# Binder edits on a Ceratobasidiaceae methyltransferase domain protein

The binder covers a largely helical surface of a methyltransferase type 11 domain-containing protein from Ceratobasidiaceae, where hydrophobic side chains lie among charged residues and neighboring loops. All structures and binding outcomes here are computed, with no affinity measurements behind them.

Target: MTTRAWDEETESEVWIVEPELLNKDPSLDSAYSSDSEATINSMETIQSTDVIDFFRVSHGRAFPIYDGLPMALPADQGEIHRLKIQHAAVKKVVGDSLDSLIEAHLAPGSDGRRKQVLDIRTQCGLWADEIAVKYPNADIKSIDVAPTVAHHPRHNLHHEVYDIHAGILEPTEAFDIVHARHSVNMIKDWTSLLHEIHRVLRPGGLLIFGELDPRLTLPGEREPALNGAARHSARFFEAYRSTLAKGGVLVEASSQIDDWLRPDSGLWSTGTPSGFHQTVHRVWELPLNGLWHPDPEIQEIGILMAMNFCKFIASAQPLFLSHEISEPDYDWWAEEMKREIRDPENSVVIRYHSVTALKL

Starting binder, 75 residues: MKYTFDEALKILLEIKNKLKAEDKELLDQVLDYLYDLGEDDSLDINPEIKDGKVVSFRLIFRSKDGVKTFEKKFK

Co-folded model of the target and the binder:
Amino acid sequence: MTTRAWDEETESEVWIVEPELLNKDPSLDSAYSSDSEATINSMETIQSTDVIDFFRVSHGRAFPIYDGLPMALPADQGEIHRLKIQHAAVKKVVGDSLDSLIEAHLAPGSDGRRKQVLDIRTQCGLWADEIAVKYPNADIKSIDVAPTVAHHPRHNLHHEVYDIHAGILEPTEAFDIVHARHSVNMIKDWTSLLHEIHRVLRPGGLLIFGELDPRLTLPGEREPALNGAARHSARFFEAYRSTLAKGGVLVEASSQIDDWLRPDSGLWSTGTPSGFHQTVHRVWELPLNGLWHPDPEIQEIGILMAMNFCKFIASAQPLFLSHEISEPDYDWWAEEMKREIRDPENSVVIRYHSVTALKL
Amino acid sequence: MKYTFDEALKILLEIKNKLKAEDKELLDQVLDYLYDLGEDDSLDINPEIKDGKVVSFRLIFRSKDGVKTFEKKFK
Repeated sequence: MTTRAWDEETESEVWIVEPELLNKDPSLDSAYSSDSEATINSMETIQSTDVIDFFRVSHGRAFPIYDGLPMALPADQGEIHRLKIQHAAVKKVVGDSLDSLIEAHLAPGSDGRRKQVLDIRTQCGLWADEIAVKYPNADIKSIDVAPTVAHHPRHNLHHEVYDIHAGILEPTEAFDIVHARHSVNMIKDWTSLLHEIHRVLRPGGLLIFGELDPRLTLPGEREPALNGAARHSARFFEAYRSTLAKGGVLVEASSQIDDWLRPDSGLWSTGTPSGFHQTVHRVWELPLNGLWHPDPEIQEIGILMAMNFCKFIASAQPLFLSHEISEPDYDWWAEEMKREIRDPENSVVIRYHSVTALKL
Repeated sequence: MKYTFDEALKILLEIKNKLKAEDKELLDQVLDYLYDLGEDDSLDINPEIKDGKVVSFRLIFRSKDGVKTFEKKFK
């Protein structure tokens, strides 16, 4: 009943669209949305059909409607659930490593101005929500290409949905922080995106970038573990990367973005753009299952990563089926990978890249 | 008894770490259900704790397909 929410066939009549998704119009700015909320009846005209207009269905999963986006992963509730698990795993690994930097940029200024945060992409909504709770005197705007969250209204958190390929619909020099996480699979034109991020950041503003690089290696190694105990899972990720690349995704972006941000890269050589400075690139290794590791904290991360991976297999299916992998072959592959993830001798890891930089 | 997500994770790990080689079949099934747990599913964790140690447990997985219970008393 849950896997075919927007299928036009039988299960498409299951109208389980959370009411909170119906109360957001991300094409409008926050001030205009506030005016719309003054007329509660106008919010009631935003019905399940309005939410459906943001999605297209492929192989029983819902994807963002905008046809210029690469087909990668769904934007439905099943994928949002997976992203919540992934958020929890990444949070345990990175801990408070960015807390002092974020606090320094969100501390109240001497001019009394409220600090501004742009979050690209909303996805499961947890990062933006946690920032809004922790920094009640900052304003957070979280944008995505589909309405992905049921959310409790917060006075300092606003969600918008639009096609970000046309640019970020925000003023020049408006934000103290821009956060972008887990976005590589939907970006074709990094130059345009980084130029827009640079434009909307205030001078000295902070860029935070985060991404799981979809490649399984042994700990400390860079080569994919194609011939070991996790060979089916490792080959699956290599096929995922190859398939994304066919759709125009730059799968190496997580390892290259710190070079692109530097002022002397080719991205910033025209006019007066200056790029970024004080770039910090950190990499953490997350276990795929953690069953082999003696540290209980690594084992906790491993449970979450194993749950995440099993759901990732389901979320990636439409991408593979759309690229001529048969459903029986995919089902066989999925079963092999699930067997590998239960194996306590399977010690592969996946890298999380964290990149921070300041606007020049 | 209701647990936060973090408390549940720690209890599940304590249970896993007390299972031994003879419990492999049980562990494999528990992991299978845990990893397949969906958004609309639920897991009830009922540990029995003595002197700060888990001495037995019951895990109850509920889904659209029904209810599955796993339990063990440690020696």

Each mutant is compared with the parent, the best design up to that point. Edited residues always belong to the binder.

## The periphery and the end of helix 2

Lysine 64 to arginine is a probable wash for binding. Neither side chain at this loop position holds a steady contact with the target.

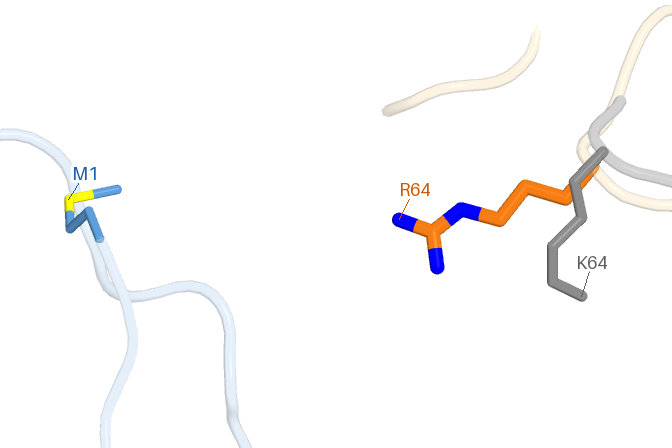
Lysine 64 to arginine with target Met1, showing the old side chain in gray, the new in orange and the target in blue. In every panel, a dashed line is a polar contact in that particular model; the description keeps to bonds found in a majority of the models.

With aspartate 36 to proline, the predicted hold on the target is neither tighter nor looser. The aspartate, in helix 2, grazes target Lys311 and Lys338, while proline grazes Cys310 and Lys311. The binder shifts, losing some contacts and gaining another, to little net effect.

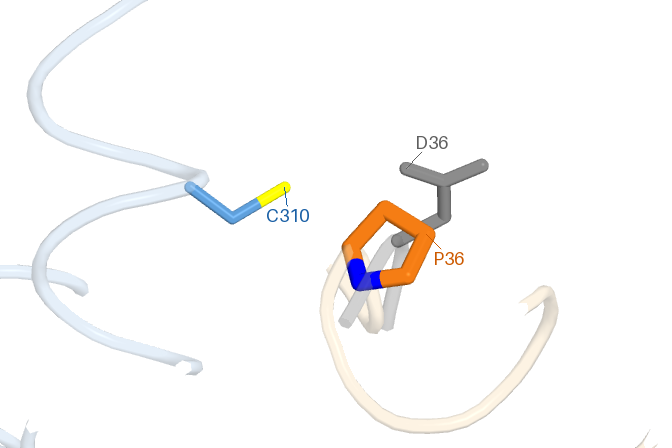
Aspartate 36 to proline, with target Cys310.

## Helix 1 and the loop after helix 2

Leucine 13 to histidine with glutamate 39 to glutamine is predicted to weaken binding greatly. In helix 1, histidine gives up the leucine's packing on target Ile303, reaches Pro296 and hydrogen-bonds to Gln299. In the loop, glutamine stays on target His81, adds Gln77 and bonds to the Gly78 backbone. These new contacts do not explain the decline, and neither edit can be singled out.

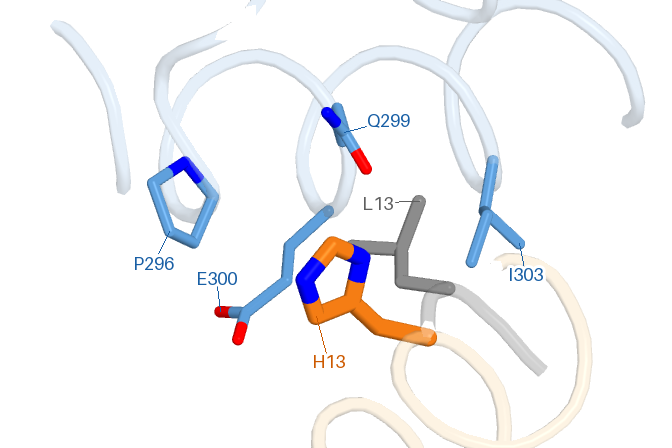
Leucine 13 to histidine, with target Pro296, Gln299, Glu300 and Ile303.

If glutamate 39 to tryptophan is made, the binder is expected to bind far worse. Glutamate rests against target His81, whereas the mutant cannot be placed reliably on the target. Lost charge, added bulk or both may be responsible.

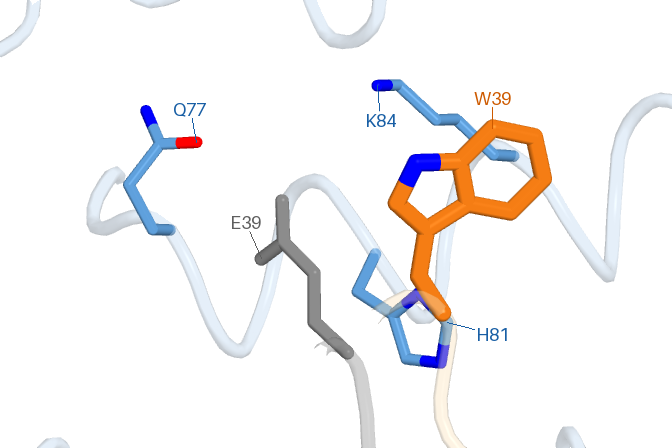
Glutamate 39 to tryptophan, overlaid on the parent's pose with target Gln77, His81 and Lys84.

The computed effect of aspartate 6 to glycine with glutamate 39 to leucine is unfavorable. Glycine loses the helix 1 salt bridge to target Lys92, and leucine lies on Ile85 instead of His81. As the binder moves, its Lys10 also loses a salt bridge to target Glu300. Either edit could contribute.

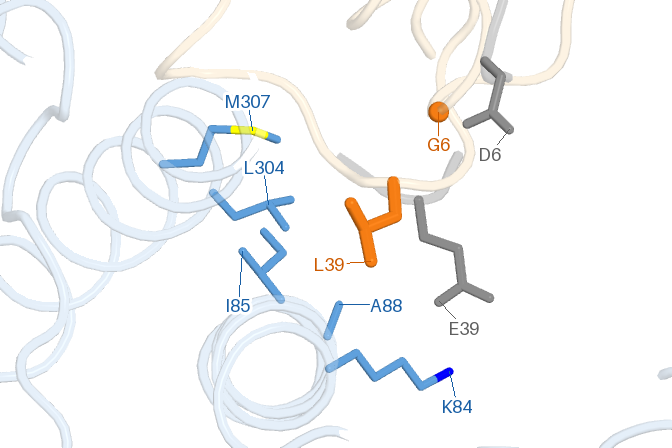
Aspartate 6 to glycine and glutamate 39 to leucine, with target Lys84, Ile85, Ala88, Leu304 and Met307.

## Both helices and the adjoining loop

If the binder takes on tyrosine 35 to asparagine, its engagement will likely be impaired. The tyrosine, in helix 2, covers target Ala306, Met307, Cys310 and Ile341. Asparagine keeps the backbone hydrogen bond to target Lys311 but misses Met307 and Ile341, suggesting that this hydrophobic patch needs a larger side chain.

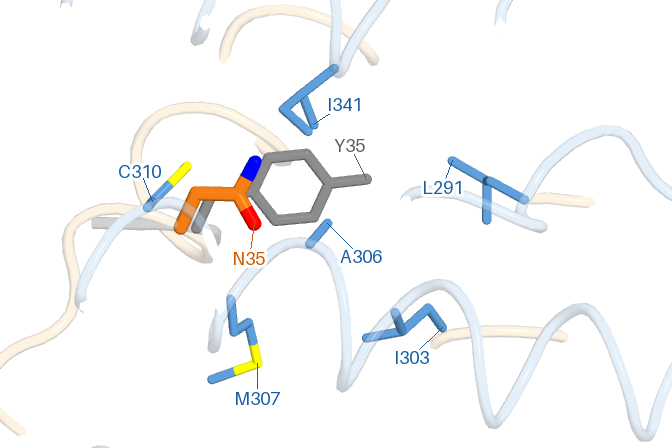
Tyrosine 35 to asparagine, with target Ala306, Met307, Cys310 and Ile341.

Asparagine 17 to tyrosine is a probable impairment. A hydrogen bond from helix 1 to target Gln299 gives way to simple packing, and binder Leu31 slips off target Leu291. The ring may be too bulky for this polar spot.

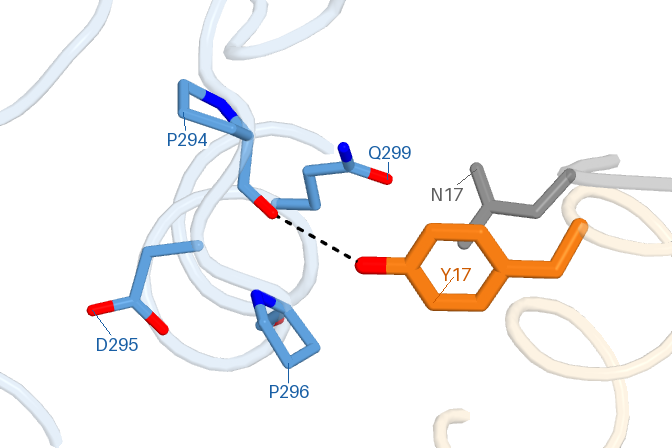
Asparagine 17 to tyrosine, with target Pro294, Asp295, Pro296 and Gln299.

With leucine 37 to methionine and glutamate 39 to isoleucine, the modelled hold is much looser. The parent's loop bonds to target Lys311 through the Leu37 backbone and touches His81 through Glu39. The mutant has no dependable bound arrangement, so the edits' roles are unresolved.

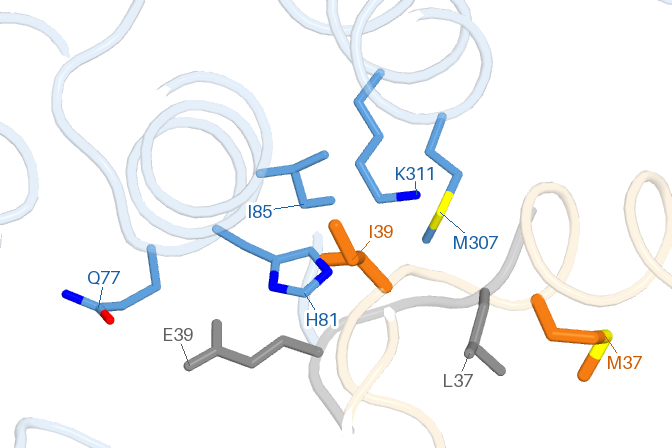
Leucine 37 to methionine and glutamate 39 to isoleucine, overlaid on the parent's pose with target His81, Met307 and Lys311.

Lysine 16 to arginine is predicted to leave binding essentially unchanged. Both long, basic side chains reach from helix 1 to target Leu291, and presumably offer it similar packing.

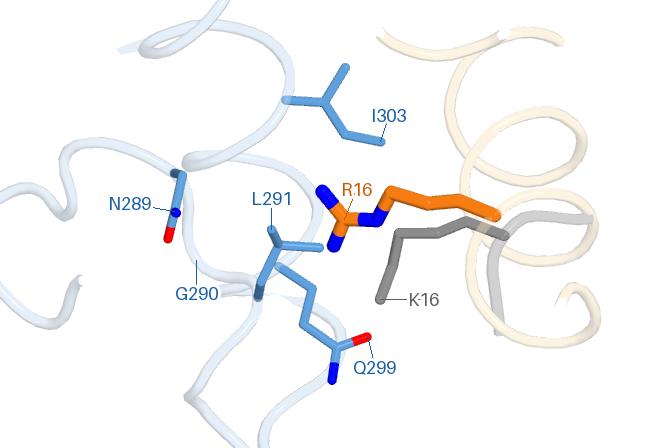
Lysine 16 to arginine, with target Leu291, Gln299 and Ile303.

If aspartate 6 to asparagine and aspartate 36 to glutamate are made together, the binder is expected to bind about equally well. Position 6 trades its salt bridge to target Lys92 for a hydrogen bond, while the longer acid at 36 forms a salt bridge to target Lys338. The changes may offset each other, or both may matter little.

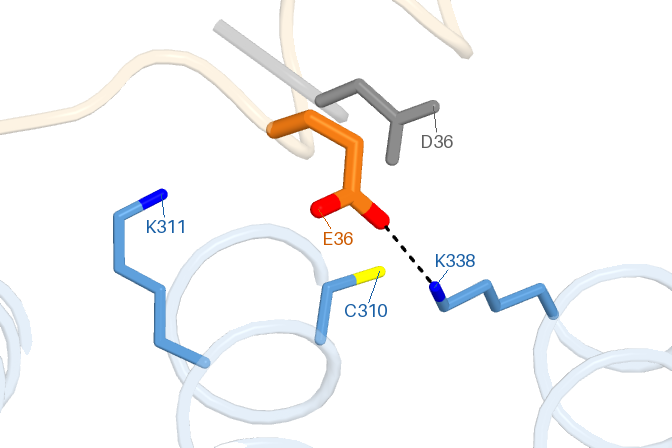
Aspartate 36 to glutamate, with target Cys310, Lys311 and Lys338.

The computed effect of aspartate 6 to glutamine with tyrosine 35 to asparagine is strongly unfavorable. The edits remove the charge paired with target Lys92 and the ring covering Met307 and Ile341, and the mutant's placement becomes uncertain. It fares worse than Asn35 alone, suggesting that the position 6 edit adds to the cost.

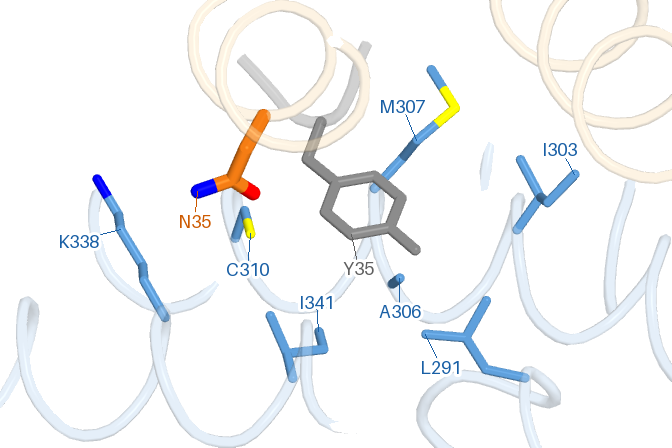
Tyrosine 35 to asparagine, overlaid on the parent's pose with target Ala306, Met307, Cys310 and Ile341.

If the binder takes on leucine 13 to alanine with aspartate 36 to glutamate, its engagement will likely be enhanced. Leucine touches target Gln299, Glu300 and Ile303, but alanine only Gln299, while Glu36 again pairs with target Lys338. The binder resettles, with its Phe5, Leu9 and Lys10 gaining packing on target Ala88, Lys92 and Glu300, respectively. The smaller residue may let helix 1 sit better, although neither edit is tested alone. This mutant becomes the parent.

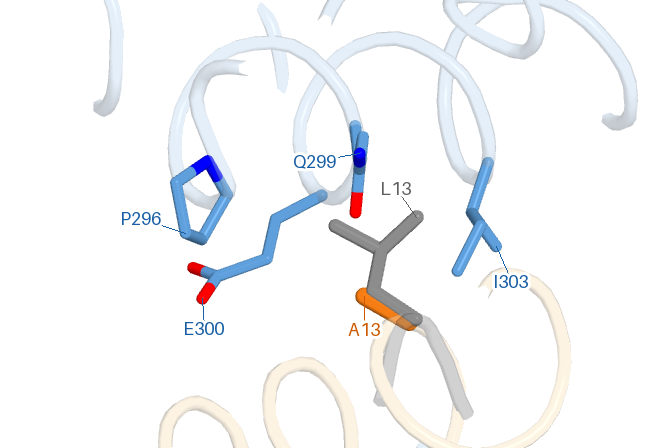
Leucine 13 to alanine, with target Pro296, Gln299, Glu300 and Ile303.

## The loop and strand 2

Aspartate 41 to asparagine with isoleucine 60 to asparagine is a probable severe impairment. Neither original residue touches the target steadily, yet the mutant finds no reliable placement. Contacts do not explain this, though a polar residue at 60, in strand 2, might destabilize the binder's fold.

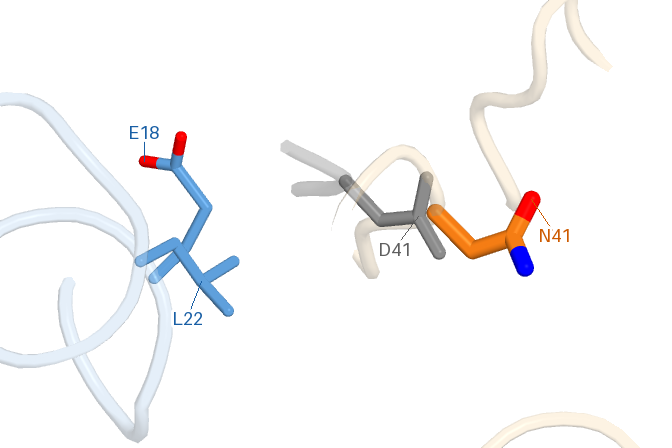
Aspartate 41 to asparagine, overlaid on the parent's pose with target Glu18 and Leu22.

With glutamate 39 to leucine alone, the predicted hold is much looser. Leucine still touches target His81, but the binder shifts and helix 1 loses its packing on target Ala88 and Lys92. Touching the histidine is evidently insufficient, and the glutamate's charge may be what matters.

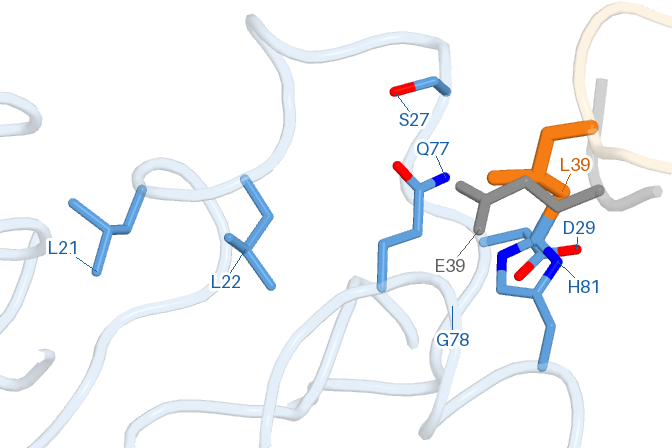
Glutamate 39 to leucine, with target Gln77, Gly78 and His81.

## Helix 2 and the loop that follows it

Aspartate 32 to threonine is predicted to strengthen binding. Threonine replaces a salt bridge to target Arg342 with a hydrogen bond, and binder Asp28 takes over the charge pairing. Binder Lys16 and Asn17 gain hydrogen bonds to the target's Leu291 backbone and Gln299, while binder Tyr35 loses its backbone bond to target Lys311. Arg342 may be better served by one acid and a neutral partner. The edit is carried into the new parent.

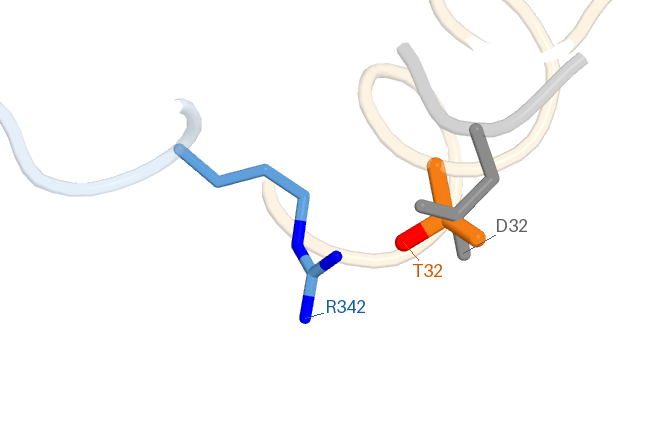
Aspartate 32 to threonine, with target Arg342.

If glutamate 39 to isoleucine is made alone, the binder is expected to bind far worse. Isoleucine stays against target His81, but the shifted binder loses contacts with target Lys92, Leu291 and Cys310. This again suggests that hydrophobic packing cannot replace the carboxylate.

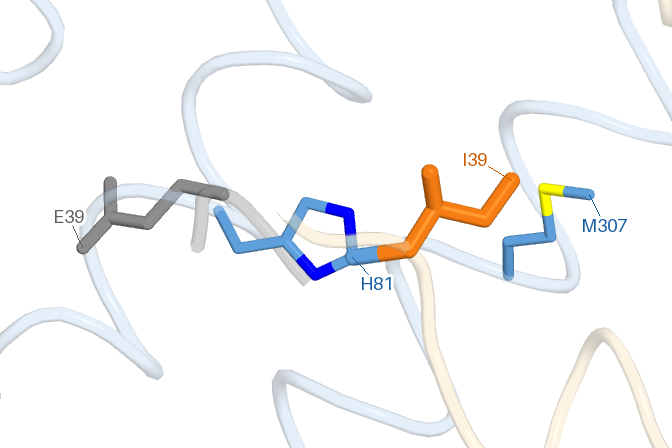
Glutamate 39 to isoleucine, with target His81 and Met307.

The computed effect of leucine 31 to glutamine is favorable. Leucine packs against target Leu291 and Arg342, while glutamine stays on Arg342 and hydrogen-bonds to its backbone, which leucine's side chain cannot do. Binder Lys20 replaces Lys16 in bonding to the target's Leu291 backbone, and binder Asn17 loses its bond to target Gln299. The amide probably suits this partly polar edge, and the edit is kept.

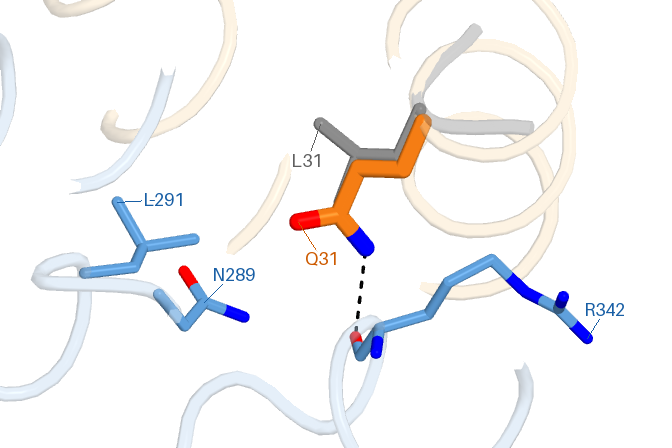
Leucine 31 to glutamine, with target Asn289, Leu291 and Arg342.

## The assembled interface

The best design combines leucine 13 to alanine, leucine 31 to glutamine, aspartate 32 to threonine and aspartate 36 to glutamate. It is predicted to bind far better than the starting binder, with a confidently modelled interface.

Final binder: MKYTFDEALKILAEIKNKLKAEDKELLDQVQTYLYELGEDDSLDINPEIKDGKVVSFRLIFRSKDGVKTFEKKFK

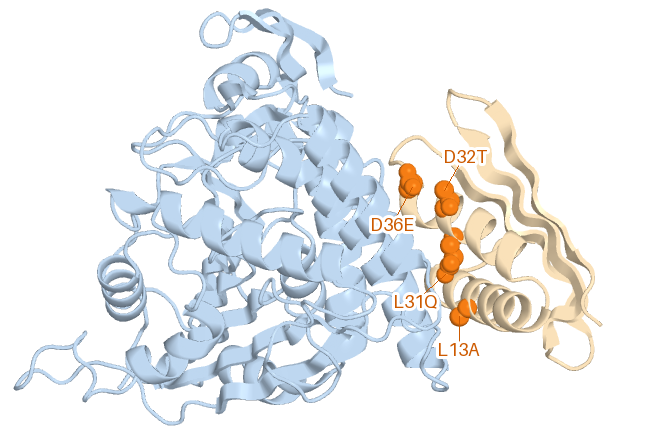
The final complex, with the target in pale blue, the binder in pale orange and the changed side chains as orange spheres.

The predictions favor a large ring at binder position 35, covering target Ala306, Met307 and Ile341. Binder Phe5 and Leu9 supply further hydrophobic packing around target Leu304, and binder Lys10 pairs with target Glu300, though these positions are never varied. Position 16 accepts lysine or arginine against target Leu291.

Around target Arg342, the favored binder has an amide at 31 and a hydroxyl at 32, alongside Asp28. Alanine at 13 and glutamate at 36, which reaches target Lys338, are favored as a pair. Binder position 39 is best left as glutamate beside target His81, since every mutant that replaces it fares worse.

The predictions argue against removing that acid, shrinking Tyr35 to asparagine, putting tyrosine at 17, or placing asparagine at both 41 and 60, even though those two positions make no steady target contact.